Reading a minibinder's interface one substitution at a time

The target is a peptidase M48 domain-containing protein from Pyrinomonas, and the binder is a 78-residue minibinder.

Target sequence: MSLAERAIEEFGTRDVHEMARRAGVRIVFERWPLVSVGECETGLIRVNQTALERASEDAGWFSREGLERLIIAHELGHLLAAKWVEGEDHSEALVHDFVRELLDLPFAPTECERLWKR

Starting binder, the first template: SKEKRRIRRRMYKLSFAIMVLQLLAVQEGENASEELLDSFNSAMDEFYELFKKYYPDAKDTSRSAVVRAIASFLTGEN

The two are predicted to dock like this:
Amino acid sequence: MSLAERAIEEFGTRDVHEMARRAGVRIVFERWPLVSVGECETGLIRVNQTALERASEDAGWFSREGLERLIIAHELGHLLAAKWVEGEDHSEALVHDFVRELLDLPFAPTECERLWKR
Amino acid sequence: SKEKRRIRRRMYKLSFAIMVLQLLAVQEGENASEELLDSFNSAMDEFYELFKKYYPDAKDTSRSAVVRAIASFLTGEN
Repeated sequence: MSLAERAIEEFGTRDVHEMARRAGVRIVFERWPLVSVGECETGLIRVNQTALERASEDAGWFSREGLERLIIAHELGHLLAAKWVEGEDHSEALVHDFVRELLDLPFAPTECERLWKR
Repeated sequence: SKEKRRIRRRMYKLSFAIMVLQLLAVQEGENASEELLDSFNSAMDEFYELFKKYYPDAKDTSRSAVVRAIASFLTGEN
């Protein structure tokens, strides 16, 4: 049973906002420099409003709401992995699987390469 | 080793950050701010330095190889 399947079964939803709420996790929006887009600690997810404010309402692939869900899913995955899974080395991979099963991971290799100045 | 596990954990975190920053930069297009592009490029440069340590015997260290490594960390196939 994957982390996402376990969470869906436990909390009865695929909606990451509702899942966080049913898991007793608060979500707050704060501003900090773009060194990270989300953070978490026990019972709390902090979403970087600076990142959300940069997302265009008119973006073709991904709404501001979609980005918000992506960040929340990522942080919630960390909290659930920490709660249910032993082993530090596997938690990051499990979090990426968690996000991928609930949402898409919108990575564009060609754009990534183009934007990189190196 | 402990060092390799630390590097891998950091590379995982960077891969997610790179994905988000790339999304924002693509959405902003020609209007992408220097701050956003600097954040993205800083994350890419750090991932590249870690990539060299994580794959010390890699024959292909091109830009495309680094980008494929990011994709592999996002898919968990590393």

Every structure and every binding effect described here is inferred by computation; none has been measured.

Trial 1 combines V20I + N41Y + L74F. Together they are predicted to be strongly deleterious, and the template stays as it is. In the template, binder Val20 (helix 1) packs against target Val37 and Leu67. Binder Asn41 (helix 2) uses its side chain to hydrogen-bond the backbone of target Leu115 and Lys117, and binder Leu74 (helix 3) packs on target Phe107. With the changes, the model no longer places the binder reliably, so no new contacts can be read. One likely factor is Tyr41, whose bulkier side chain cannot reproduce the amide's hydrogen bonding.

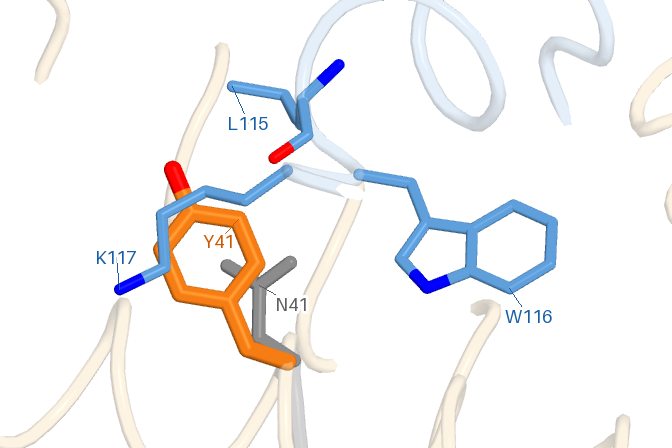
N41Y on the template's pose, with target Leu115, Trp116 and Lys117; the old side chain is gray, the new one orange and the target blue. In every panel, a dashed line is a polar contact in that particular model; some don't hold up in repeat predictions, and the text doesn't count them.

Trial 2 tests E28K + I70G, which is predicted to be strongly deleterious, so the template is unchanged. Binder Glu28, near the end of helix 1, lies close to target Arg54 with only slight contact, while binder Ile70 in helix 3 packs on target Phe107. Again the binder has no dependable placement. Lys28 probably hurts by bringing a positive charge towards the positive Arg54, though Gly70, which has no side chain to offer Phe107, is changed at the same time.

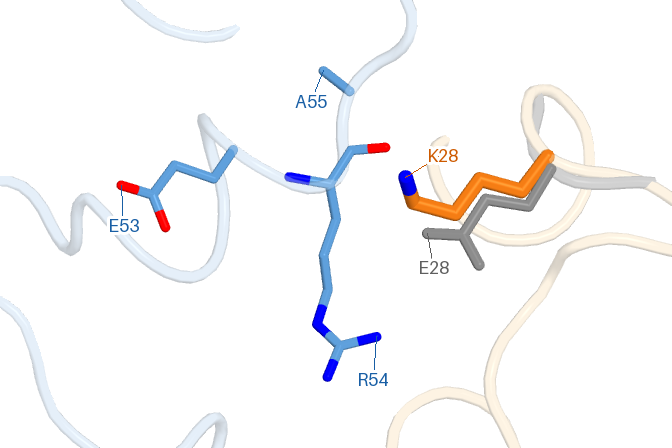
E28K on the template's pose, with target Glu53, Arg54 and Ala55.

Trial 3 brings in I18M + D45M. The pair is predicted to be deleterious, and the template is kept. Binder Asp45 in helix 2 hydrogen-bonds target Trp116; Met45 only grazes that residue. Binder Ile18 starts with marginal contact to target Phe107 and Cys112, and Met18 has no lasting contact. Nearby, binder Asn41 and Met44 each lose a packing contact, as does Tyr48. A plausible reason is that methionine's side chain cannot replace the hydrogen bond made by aspartate.

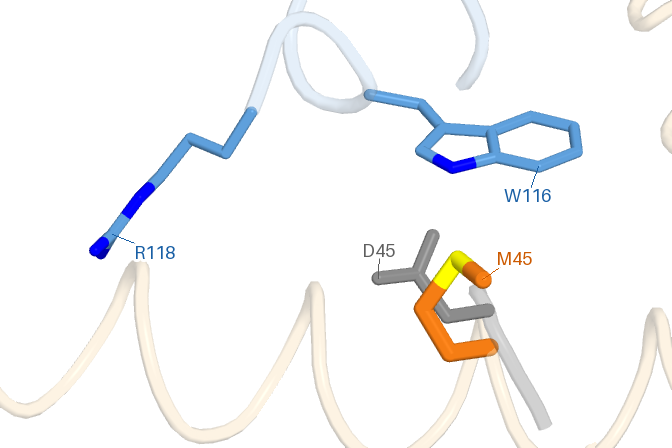
D45M, with target Trp116 and Arg118.

In trial 4 the substitutions are E28Q + F40Y + L74Q. Their combined effect is predicted to be deleterious, and the template does not change. Tyr40 keeps the packing of Phe40 on target Cys112, Leu115 and Trp116 and adds a hydrogen bond to the backbone of Cys112. Gln28 gains one to the backbone of target Arg54, and Gln74 still packs on target Phe107. Binder Arg63, however, loses its hydrogen bond to the backbone of target Glu113. The contacts do not clearly explain the result: new hydrogen bonds alone do not guarantee a better prediction.

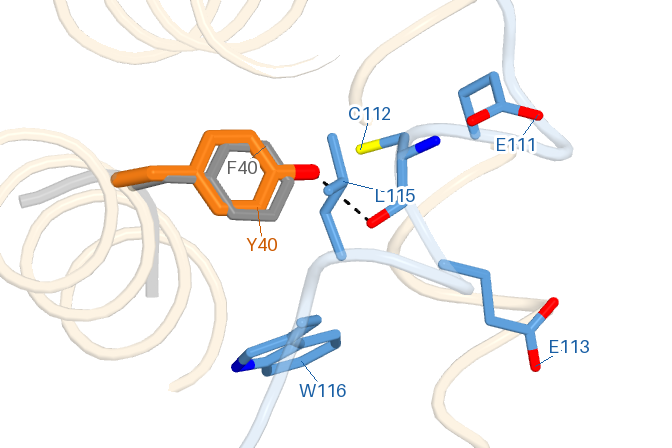
F40Y, with target Glu111, Cys112, Glu113, Leu115 and Trp116.

Trial 5 makes three changes in helix 1, Y12F + F16V + I18V. They are predicted to be strongly deleterious, and the template stands. Binder Tyr12 packs on target Glu92, Ala93 and His96, and binder Phe16 on target Val37, Leu70 and His74. The altered binder cannot be placed with confidence. Val16 is much smaller than phenylalanine and probably fills less of the space beside those three residues, but the trial does not separate it from the other two changes.

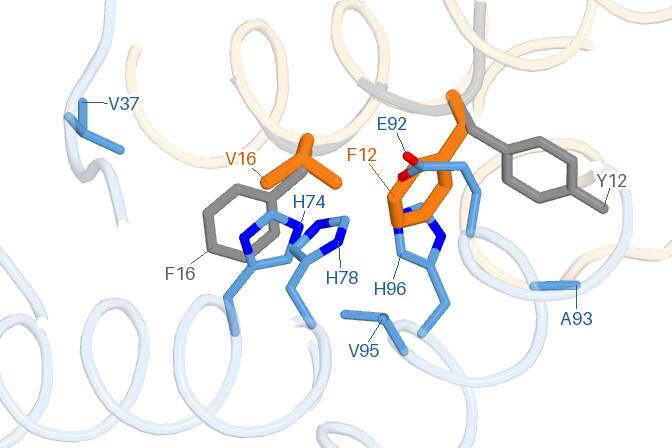
Y12F and F16V on the template's pose, with target Val37, His74, His78, Glu92, Ala93, Val95 and His96.

Trial 6 pairs E28I + V66D, predicted to be strongly deleterious; the template remains in place. Binder Val66 in helix 3 packs on target Trp116, and binder Glu28 sits near target Arg54. No trustworthy pose results. Asp66 puts a charge where a greasy side chain met an aromatic ring, a likely penalty, while Ile28 removes a negative charge near Arg54.

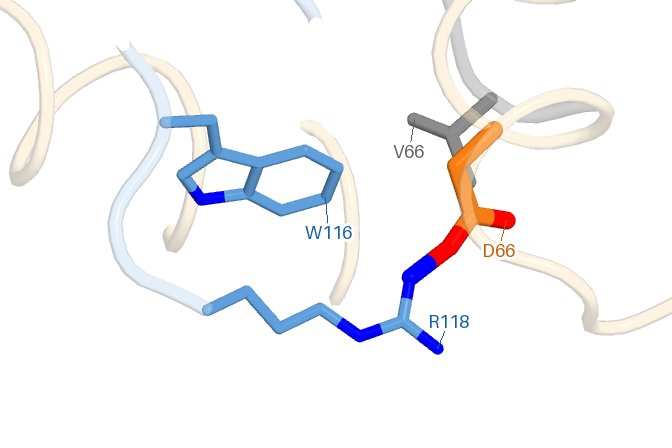
V66D, with target Trp116 and Arg118.

Trial 7 examines V20D + L74I. This combination is predicted to be strongly deleterious, leaving the template as before. Binder Val20 faces target Val37 and Leu67, both hydrophobic, and binder Leu74 packs on target Phe107. The model again fails to settle on a placement. The simplest inference is that Asp20 sets a charge against a greasy surface; the milder change to Ile74 cannot be judged separately.

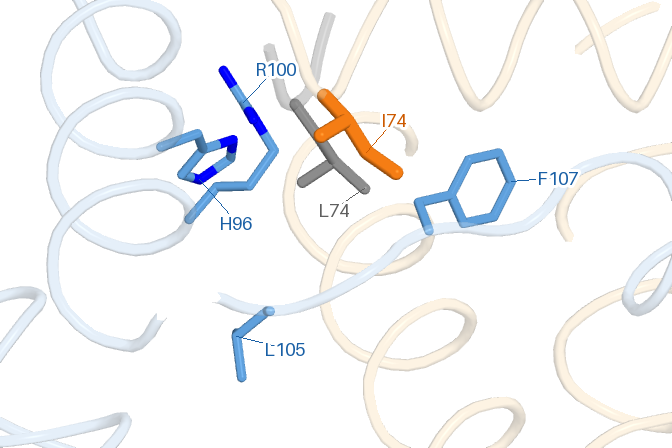
L74I, with target His96, Arg100, Leu105 and Phe107.

Trial 8 introduces F16L + R63N, predicted to be strongly deleterious, and the template is retained. Leu16 keeps packing on target His74 but loses Val37 and Leu70. Binder Arg63, in helix 3, hydrogen-bonds the backbone of target Glu113, Trp116 and Arg118; Asn63 keeps only a hydrogen bond to Arg118, plus packing on Glu113 and Trp116. Binder Tyr48 and the backbone of binder Thr61 each gain a hydrogen bond to Arg118, without rescuing the prediction. Asparagine is probably too short to cover the same ground as arginine.

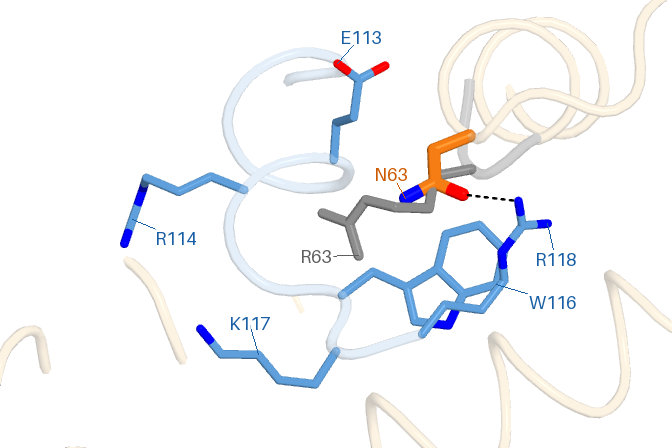
R63N, with target Glu113, Arg114, Trp116, Lys117 and Arg118.

Trial 9 returns to the same region with F40L + R63V. The outcome is predicted to be deleterious, and the template is not replaced. Val63 still packs on target Glu113, Trp116 and Arg118, but all of Arg63's hydrogen bonds are gone, as expected for a hydrocarbon side chain. Leu40 touches only target Leu115, where Phe40 also covered Cys112 and Trp116. Binder Gln22 gains hydrogen bonds to the backbone of target Thr110 and Glu111, which evidently do not compensate in the model.

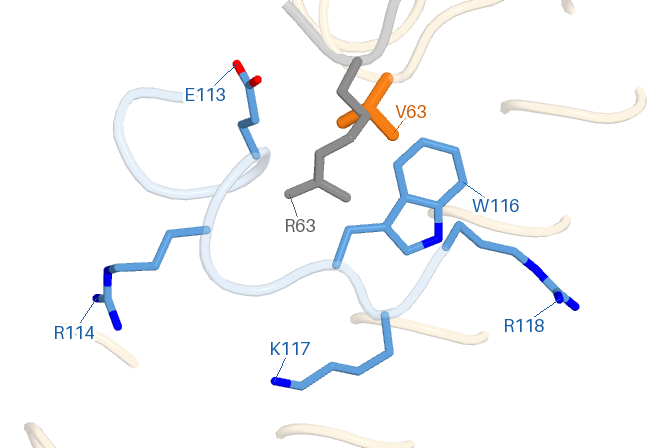
R63V, with target Glu113, Arg114, Trp116, Lys117 and Arg118.

Trial 10 applies S15Q + M44T, which is predicted to be strongly deleterious; the template carries on unaltered. Binder Met44 in helix 2 packs on target Cys112 and Trp116, while binder Ser15 in helix 1 makes slight contact with target His96. No reliable pose is found. Thr44 is shorter and more polar than methionine, so it probably covers less of Trp116, though the bulkier Gln15 may also contribute.

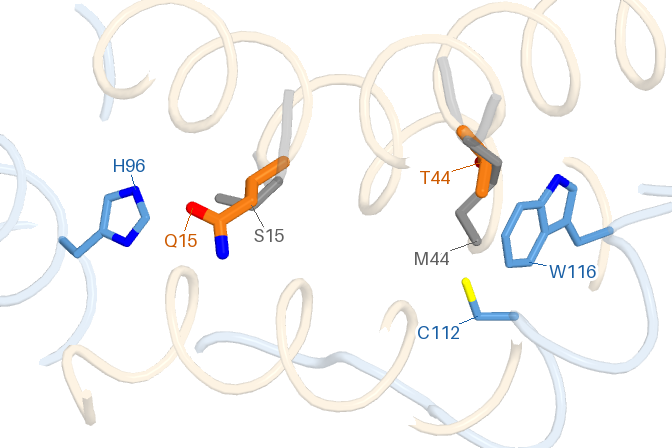
M44T and S15Q, with target Cys112, Trp116 and His96.

Trial 11 joins S39D + Y48K, both in helix 2. The pair is predicted to be beneficial, and the design carrying both becomes the template. Residue 39 packs on target Leu34 before and after. Lys48 keeps its contact with target Trp116 but gives up target Arg118, and binder Leu24 no longer reaches target Leu67. Binder Gln27 gains packing on target Phe62. These contacts show more losses than gains, so they do not explain the improvement.

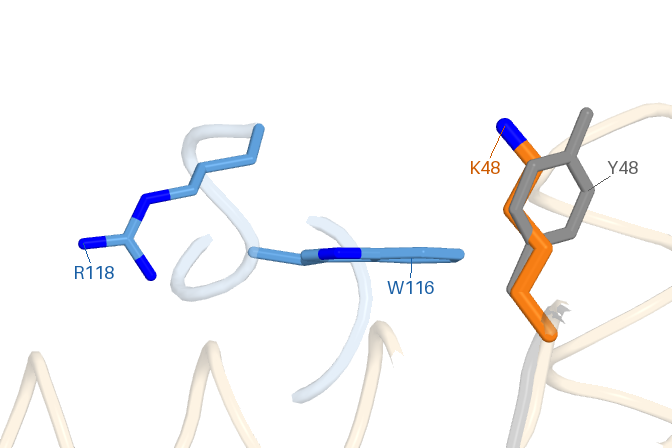
Y48K, with target Trp116 and Arg118.

Trial 12 sets L24F + I70L on the new template. It is predicted to be strongly deleterious, and the template holds. Phe24, in helix 1, contacts target Ala51, Arg54, Ala55 and Leu67, where Leu24 reached only Arg54 and Ala55. Leu70 still packs on target Phe107, but neighbouring binder Val67 loses that residue. Leucine's different shape at position 70 may disturb this packing; the trial alone cannot say which substitution is responsible.

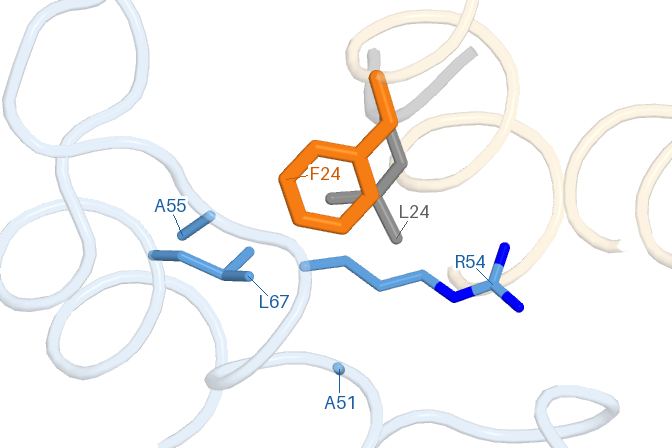
L24F, with target Ala51, Arg54, Ala55 and Leu67.

Trial 13 keeps L24F but pairs it with V20I instead. This version is predicted to be beneficial and becomes the template. Phe24 makes the same four contacts as in trial 12, so that substitution is not harmful in every setting. Ile20 lies only lightly against target Val37, Leu67 and Leu70. Binder Gln22 gains a hydrogen bond to the backbone of target Pro106, while binder Ser33 loses one to target Arg54. The larger aromatic side chain at 24 probably fills its greasy surroundings better, although Ile20 may share the credit.

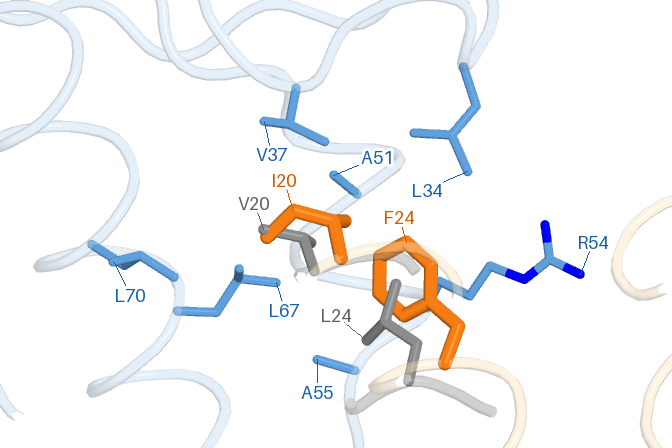
L24F and V20I, with target Leu34, Val37, Ala51, Arg54, Ala55, Leu67 and Leu70.

Trial 14 takes up K13R + L74K. Its effect is predicted to be strongly deleterious, so the template stays put. Binder Lys13 packs on target Glu92, and arginine would preserve the positive charge. Binder Leu74 packs on target Phe107, a poor partner for a charged lysine, which is the likelier problem. The model gives no dependable placement to confirm this.

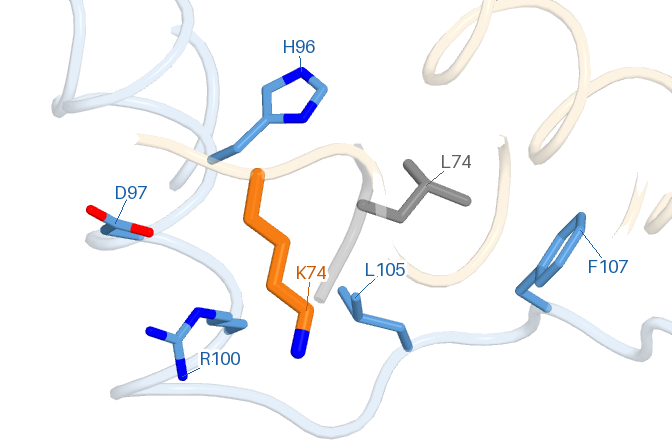
L74K on the template's pose, with target His96, Asp97, Arg100, Leu105 and Phe107.

Trial 15 brings together K48Y + I70V + T75D. The set is predicted to be beneficial, and all three changes enter the template. Tyr48 restores the starting residue and regains packing on target Arg118 alongside Trp116. Val70 still packs on target Phe107. Residue 75, late in helix 3, keeps its backbone hydrogen bond to target Arg100, and Asp75 now also packs on that arginine. Opposite charges there plausibly help, but the three contributions are not separated.

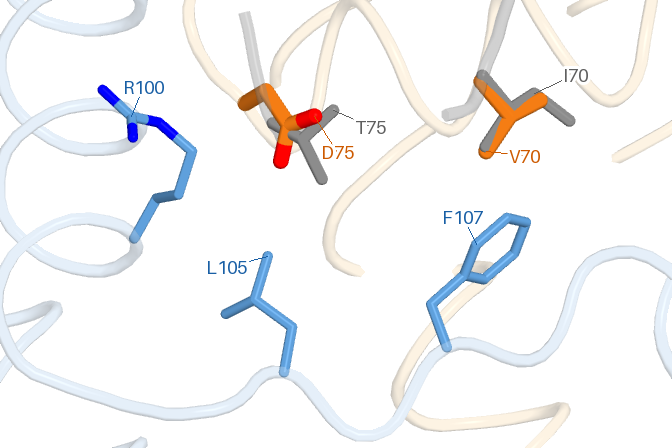
T75D and I70V, with target Arg100, Leu105 and Phe107.

Trial 16 tries F24Q + F40M. The change is predicted to be strongly deleterious, and the template is preserved. The binder adopts a different pose. Gln24 hydrogen-bonds the backbone of target Phe62 and packs on it, but abandons Ala51, Arg54, Ala55 and Leu67; Met40 has no stable contact with the target. A polar amide is probably a poor substitute for an aromatic ring in this largely greasy pocket.

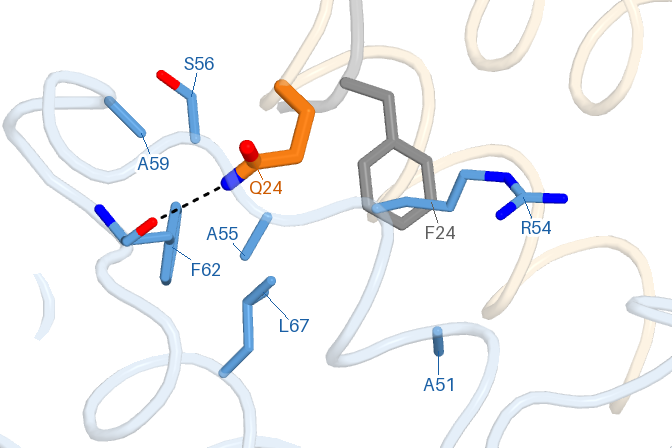
F24Q, with target Ala51, Arg54, Ala55, Ser56, Ala59, Phe62 and Leu67.

Trial 17 evaluates Y12K + Y48F. It is predicted to be strongly deleterious, and the template is unchanged. Binder Tyr12 packs on target Glu92, Ala93 and His96; binder Tyr48 packs on target Trp116 and Arg118. No confident placement emerges. Lys12 could attract Glu92, yet it loses the aromatic surface facing Ala93 and His96, which may matter more.

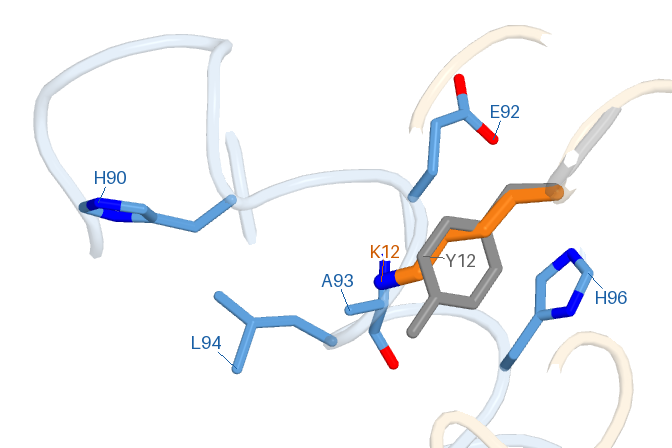
Y12K on the template's pose, with target His90, Glu92, Ala93, Leu94 and His96.

The overall best is therefore the template set in trial 15. It differs from the starting binder by V20I + L24F + S39D + I70V + T75D, a combination predicted to be strongly beneficial relative to the start.

Best binder: SKEKRRIRRRMYKLSFAIMILQLFAVQEGENASEELLDDFNSAMDEFYELFKKYYPDAKDTSRSAVVRAVASFLDGEN

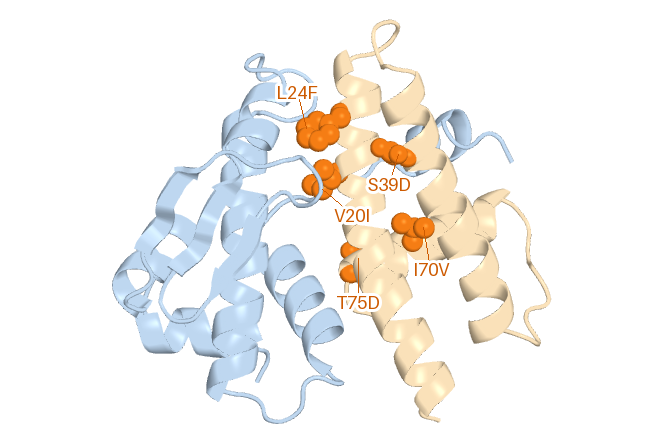
The whole complex, with the target pale blue, the binder pale orange and the side chains that differ from the start as orange spheres.

What does this target want from a binder? The predictions favor a broad greasy face edged with well-placed polar groups. In helix 1, Phe24 suits the pocket formed by target Ala51, Arg54, Ala55 and Leu67, and glutamine there looks poor. Phe16 and Tyr12 are best left large and aromatic: the smaller, aliphatic or charged replacements all fall in deleterious trials, as does Y12F. Position 20 should stay hydrophobic; isoleucine appears in both a beneficial and a deleterious trial, so its own value is unsettled. Glu28 is worth keeping, since it forms a salt bridge with target Arg54 in the best design, and lysine, glutamine and isoleucine all accompany losses.

Around target Trp116, the predictions favor Phe40 and Met44 for packing, Val66 as a greasy neighbour, and Asn41, Asp45 and Arg63 for hydrogen bonds. Arg63 reaches several backbone positions at the target's chain end, which neither asparagine nor valine matches. Position 48 is more forgiving, as both lysine and tyrosine occur in beneficial trials.

Against target Phe107, Leu74 should stay, because phenylalanine, glutamine, isoleucine and lysine all appear in deleterious trials. Val70 is preferred there over glycine or leucine, and Asp75 suits the positive Arg100. The things to avoid are charges against greasy patches, lost side-chain volume in the core, and trading established hydrogen bonds for bulk. Most substitutions were tested in groups, so these remain leanings rather than rules for single residues.